# Fitting a minibinder to a BolA-like protein

A lysine reaches out from a strand of our target, a BolA-like protein from Pezizomycotina fungi, offering a binder both a positive charge and a backbone to hydrogen-bond with. The site continues across neighbouring strands, loops and helices. Every structure and change in binding here is predicted, not measured.

Target: MSASSGVTPESLKALLEEKVGAVHVEIADLSGGCGQMFEAVIVSQQFEKKTTLARHRLVNAALKEQIAAIHAWTPKCHTPEEWEKKKAQA

Starting minibinder: LSAETLWLIRNMREDIEELKKEGVSEKEYDEFLEMAAWQFRKLGVSKNEIKRIIREFKKELKKKQ

Modelled complex:
Amino acid sequence: MSASSGVTPESLKALLEEKVGAVHVEIADLSGGCGQMFEAVIVSQQFEKKTTLARHRLVNAALKEQIAAIHAWTPKCHTPEEWEKKKAQA
Amino acid sequence: LSAETLWLIRNMREDIEELKKEGVSEKEYDEFLEMAAWQFRKLGVSKNEIKRIIREFKKELKKKQ
């Protein structure tokens, strides 16, 4: 595995809260702690009435520098309403 | 294929299913495919493997059920 990217779940969460208005964020480092591959669940009102691709564009713009520094970024973007429905079905 | 690459493929297939449900345009399919190829290149996937993966994704995006 290569050297650390300097990108952490904590830093990504803070940016998503600040720039995307995320009210709930779950992030996992899939690269064994090397900070090179992340998956994320992101819940924000700003995703309302947006397609999957539009939601990805919004997130990717907010995290442009971080995504450029890592190997892979795999977000799943929900509105609070969608997230509540998903939790009720769990 | 590496474990990272296989994981990315699985994740992108989930996105493909959402795109199909949303009924997005051919232009948006192409944008998704370009992003996918770019991410595989960042992972170091060979050019030939990327072509094969993208061909499969393109088939999945255009498949009517």
């Amino acid at each position: 595995m290569s050297a650390s990217s300097g990108v952490t779940p904590e830093s990504l969460k803070a940016l998503l809260e600040e720039k995307v208005g995320a009210v709930h964020v779950e992030i996992a480092d899939l690269s064994g702690g090397c900070g090179q591959m992340f998956e994320a669940v992101i819940v924000s009102q700003q995703f309302e009435k947006k397609t999957t691709l539009a939601r990805h564009r919004l997130v990717n713009a907010a995290l442009k520098e971080q995504i450029a520094a890592i190997h892979a970024w795999t977000p799943k973007c929900h509105t609070p309403e969608e997230w509540e429905k998903k939790k009720a079905q769990a | 294929l590496s474990a990272e690459t296989l994981w990315l493929i699985r994740n992108m297939r989930e996105d493909i299913e959402e795109l199909k449900k949303e009924g997005v345009s051919e232009k948006e399919y192409d944008e998704f495919l370009e992003m996918a190829a770019w991410q595989f290149r960042k992972l170091g996937v060979s050019k030939n493997e990327i072509k094969r993966i993208i061909r499969e994704f393109k088939k999945e995006l255009k498949k009517k059920q």

That lysine is the target's K76. The binder's first helix meets it with N11, E14 and D15, while its second helix runs from target L53 to target H71.

## Trial 1: L8V, E28R, K42R

With L8V in the first helix and E28R and K42R in the second, the design ranks lower than the start. Binder L8 only grazed the target, E28 rested on target L53, and K42 hydrogen-bonded to the backbone of target I67, A68 and I70. The variant cannot be placed reliably, so the cause stays open.

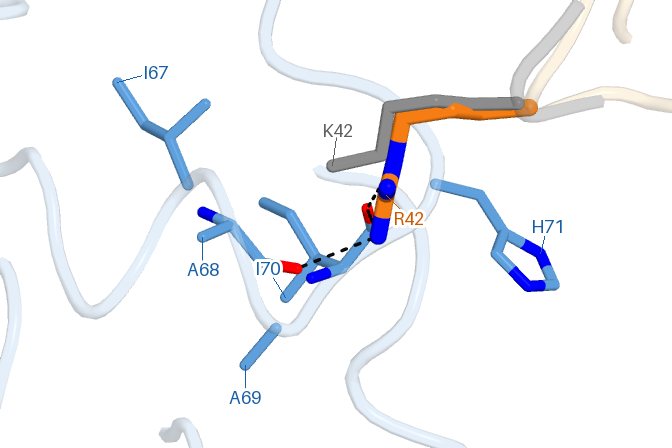
K42R beside target I67, A68, I70 and H71, with the old side chain gray, the new one orange and the target's residues blue. Each close-up shows one of several predicted models, with close polar atoms joined by dashes; some don't hold up in repeat predictions, and the text doesn't count them.

## Trial 2: N11Q, M12I, Q39S

Combining N11Q and M12I in the first helix with Q39S in the second gives a far better predicted binder. Q11 still meets target T74 and keeps the backbone hydrogen bond to K76, while position 12 makes no lasting contact either way. S39 gives up a bond to the backbone of target W73.

Elsewhere, binder D15 and L19 settle onto target T52, and binder E28 bonds to target T51. The smaller serine may let the helices reseat, though no swap is isolated. All three carry forward as the running best.

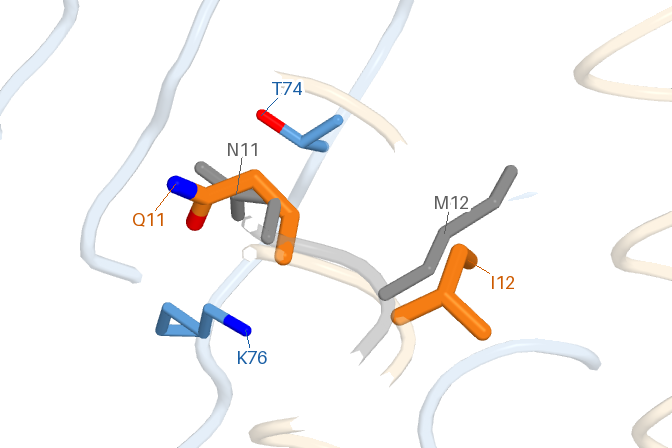
N11Q and M12I, shown with target T74 and K76.

## Trial 3: W7S, D15Y, E28S

The set W7S, D15Y and E28S ranks far lower than the running best, with no dependable bound structure. W7 covered target L30, M37 and T74, D15 formed a salt bridge with target K76, and E28 held target T51. Serines are probably too short for these roles, and tyrosine lacks aspartate's charge.

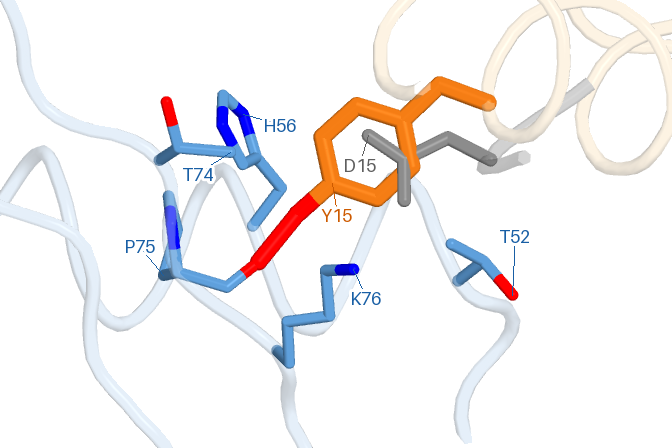
D15Y among target T52, H56 and K76.

## Trial 4: D15E, E28D

D15E and E28D make a far poorer predicted binder. The longer E15 leaves target T52 and K76 for H56. The shorter D28 loses target T51 and forms a salt bridge with R57. Since both charges are preserved, reach seems to matter.

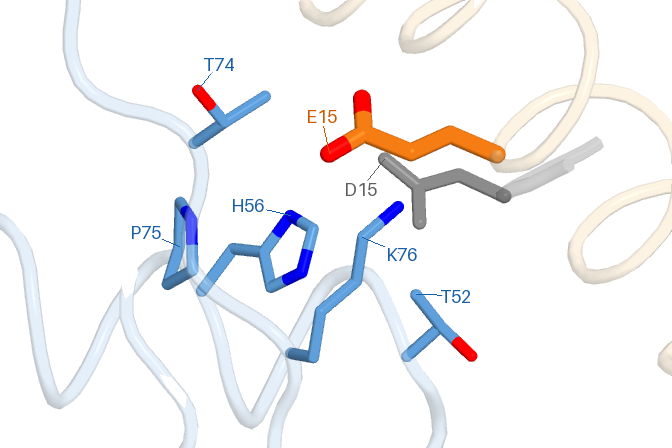
D15E with target T52, H56 and K76.

## Trial 5: L19Y, M35G

Swapping in L19Y and M35G, one on each helix, sends the design far lower in rank. Y19 keeps target T52, adds L53 and hydrogen-bonds to H56, but G35 loses methionine's packing against target L53 and H56. Binder Q11 also loses its backbone bond to target K76. Glycine may leave a hollow and loosen its helix.

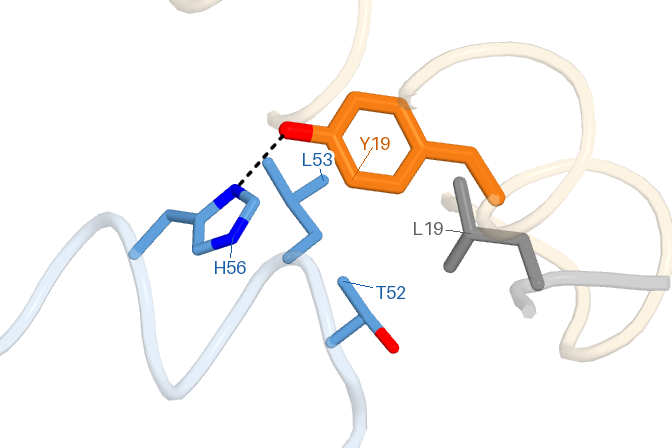
L19Y beside target T52, L53 and H56.

## Trial 6: E28Q, F32L

The second-helix pair E28Q and F32L ranks far lower. Both original residues leaned on target L53, and E28 also bonded to target T51. Removing a charge and an aromatic ring may weaken this patch, but the variant's position is too uncertain to tell.

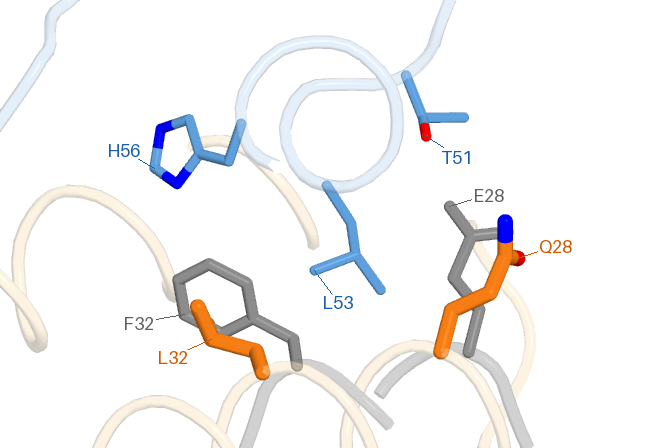
E28Q and F32L near target T51, L53 and H56.

## Trial 7: Q11R, E14V

Together, Q11R and E14V yield a much poorer predicted binder. R11 gains a salt bridge to target E39 but brings positive charge close to target K76, while V14 replaces a salt bridge to that lysine with simple packing. The lysine's surroundings probably become less favorable on both counts.

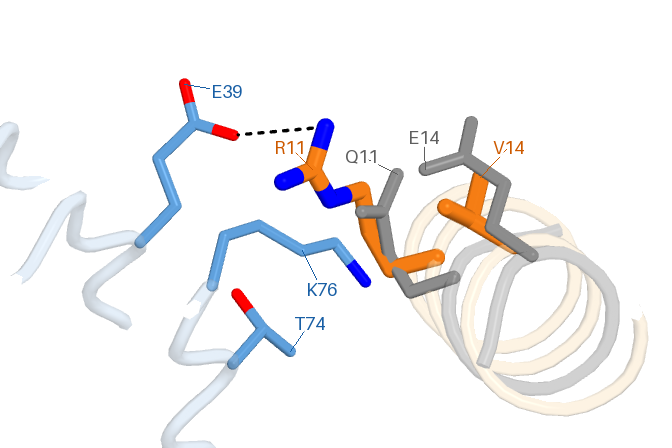
Q11R and E14V with target E39, T74 and K76.

## Trial 8: E4F, F32Q

A design carrying E4F and F32Q ranks far lower. F4, early in the first helix, touches target L30 as well as M37, but binder W7 loses that methionine. Q32 only skims target L53, where phenylalanine packed. A polar amide is plausibly a poor partner for this leucine.

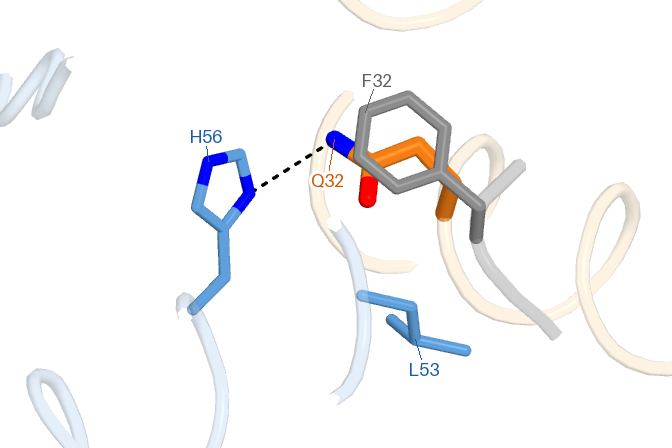
F32Q next to target L53 and H56.

## Trial 9: E4F, E28D

Pairing E4F with E28D also produces a far poorer predicted binder. F4 lies on target M37 as glutamate did, and D28 again trades target T51 for R57. That echo of trial 4 casts suspicion on the shorter acid, though neither swap is tested alone.

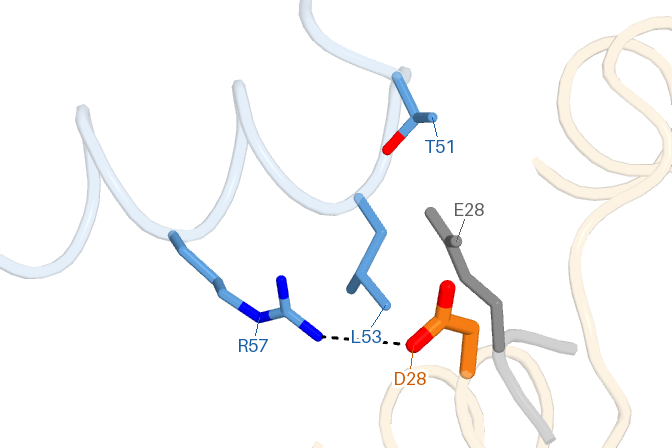
E28D among target T51, L53 and R57.

## Trial 10: Q11E, K42M

With Q11E and K42M, the design ranks far lower and finds no clear placement. Q11 sat against target T74 and K76, while K42 bonded to the backbone of target I67 and I70. Methionine has much of lysine's length but cannot donate those hydrogen bonds, which may explain the drop.

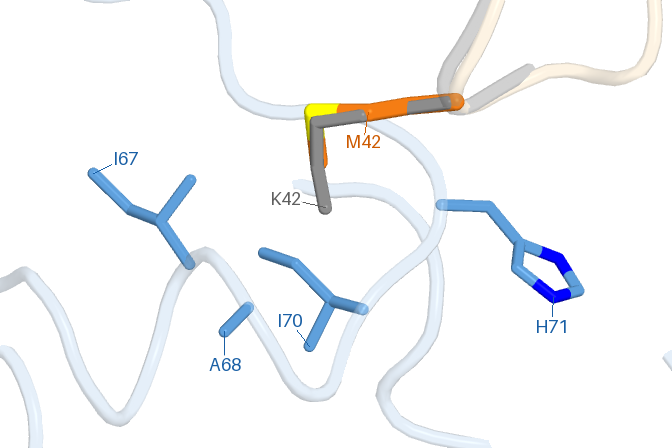
K42M laid onto the earlier design's pose, by target I67, I70 and H71.

## Trial 11: E4A, Q11E

E4A with Q11E ranks about level with the running best, which stays in place. A4 nearly lets go of target M37. E11 keeps the backbone bond and adds a salt bridge to target K76, perhaps offset by the like charge of target E39. Since Q11E is tolerated here, K42M looks the likelier problem in trial 10.

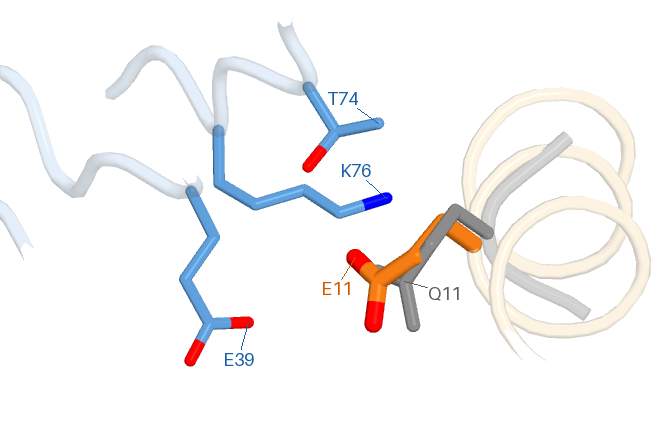
Q11E with target E39, T74 and K76.

## Trial 12: F32Y, K42F, L43M

The second-helix swaps F32Y, K42F and L43M give a much poorer predicted binder, without a trustworthy complex. F32 lay against target L53, and L43 only brushed target H71 and A72. Phenylalanine cannot supply K42's hydrogen bonds, making it a plausible contributor.

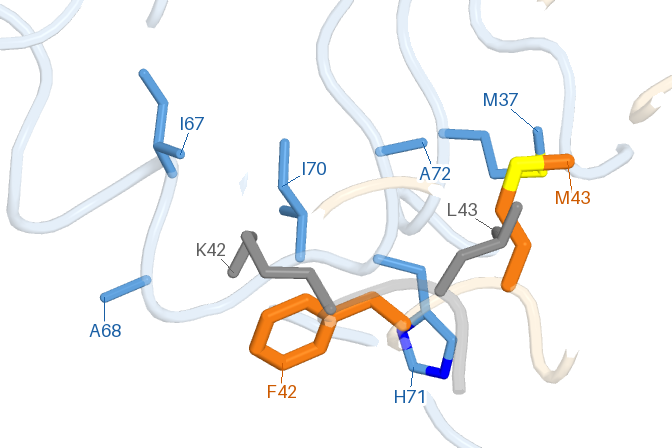
K42F and L43M near target I67, I70, H71 and A72.

## Trial 13: L19V, E22F, L43I

After L19V, E22F and L43I, the design ranks far lower. L19 rested on target T52, and E22 hydrogen-bonded to that threonine's side chain and backbone, which phenylalanine cannot do. That loss may matter more than L43's faint contacts, but no reliable structure emerges to check.

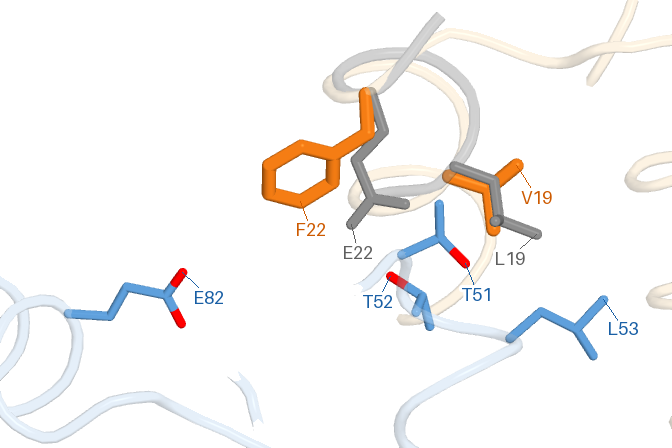
E22F and L19V beside target T51, T52 and L53.

## Trial 14: W7L, E31I, K42Y

W7L, E31I and K42Y add up to a far poorer predicted binder whose placement is unresolved. The swaps remove the ring over target L30 and M37, the acid paired with target R57, and the amine bonded to the target's backbone. Any of these losses could contribute.

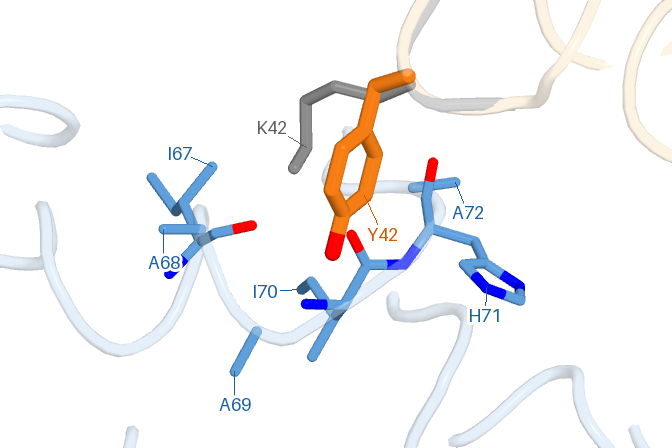
K42Y laid onto the earlier design's pose, near target I67, I70 and H71.

## Trial 15: W7M, M35Q, S39N

The combination W7M, M35Q and S39N ranks much lower. M7 hardly reaches target L30 and M37, Q35 leaves target L53 and H56, and N39, like the serine before it, makes only glancing contact. Thinner nonpolar packing on both helices is a likely explanation.

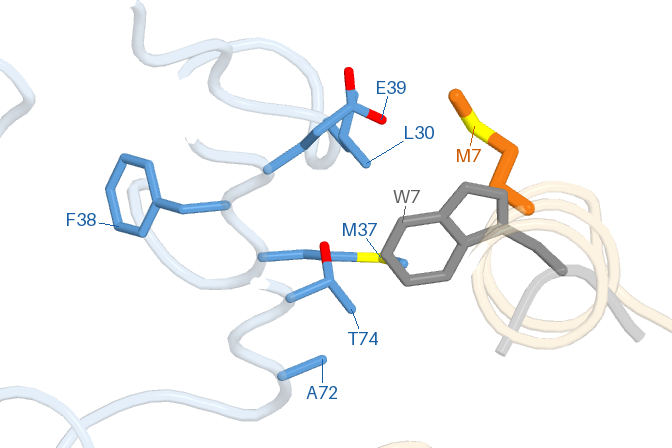
W7M over target L30, M37 and T74.

## Trial 16: L19M, E34D

L19M and E34D result in a far poorer predicted binder. M19 meets target T52 as leucine did, and binder position 34 has no stable contact before or after. The contacts do not explain this drop.

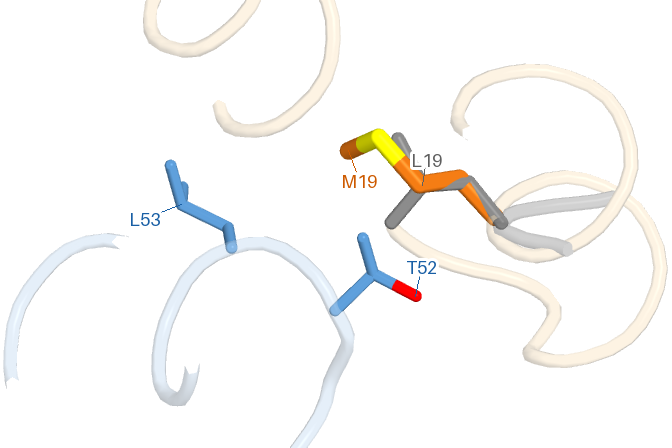
L19M alongside target T52 and L53.

## Trial 17: W7Y, L8M

With the first-helix neighbours W7Y and L8M, the design ranks higher and becomes the running best. Y7 keeps a ring on target L30 and M37 and adds a hydrogen bond to E39. It gives up target T74, but M8 now packs against target T74 and A72, where leucine made little contact. The swaps appear complementary, though neither is tested alone.

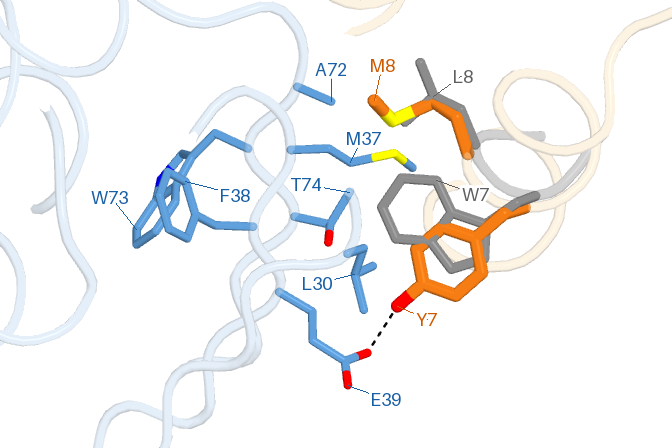
W7Y and L8M with target L30, M37, E39, A72 and T74.

## The overall best

The best design carries W7Y, L8M, N11Q, M12I and Q39S. It ranks far higher than the start, and its interface is predicted with confidence.

Final sequence: LSAETLYMIRQIREDIEELKKEGVSEKEYDEFLEMAAWSFRKLGVSKNEIKRIIREFKKELKKKQ

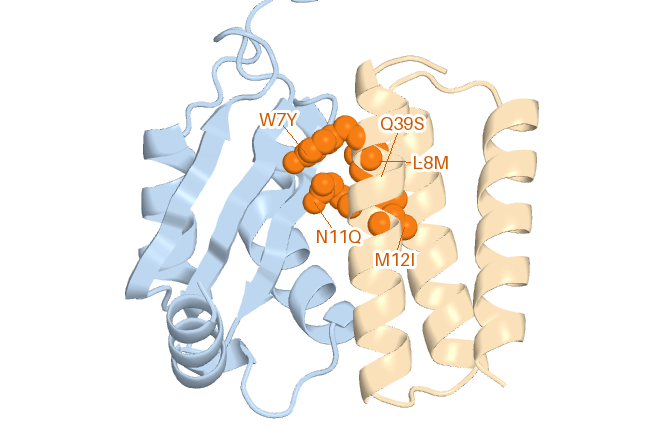
The final complex, with the target pale blue, the binder pale orange and side chains that differ from the start as orange spheres.

## What this target wants

Because the swaps come in groups, these preferences are inferences. On the binder's first helix, the predictions favor an aromatic ring at 7 over target L30 and M37, best as tyrosine beside methionine at 8. Around target K76, they favor glutamine or glutamate at 11 and the acids E14 and D15. Binder L19 and E22 supply packing and hydrogen bonds, respectively, at target T52.

On the second helix, they favor glutamate's reach at 28 for target T51, an acid at 31 for target R57, and nonpolar F32 and M35 against target L53. A small serine suits 39, and lysine at 42 bonds to the backbone of target I67 and I70. Every variant replacing that lysine ranks lower.

The predictions argue against adding positive charge near target K76, altering the lengths of the acids at binder positions 15 and 28, or trading the binder's nonpolar packing residues for small or polar ones.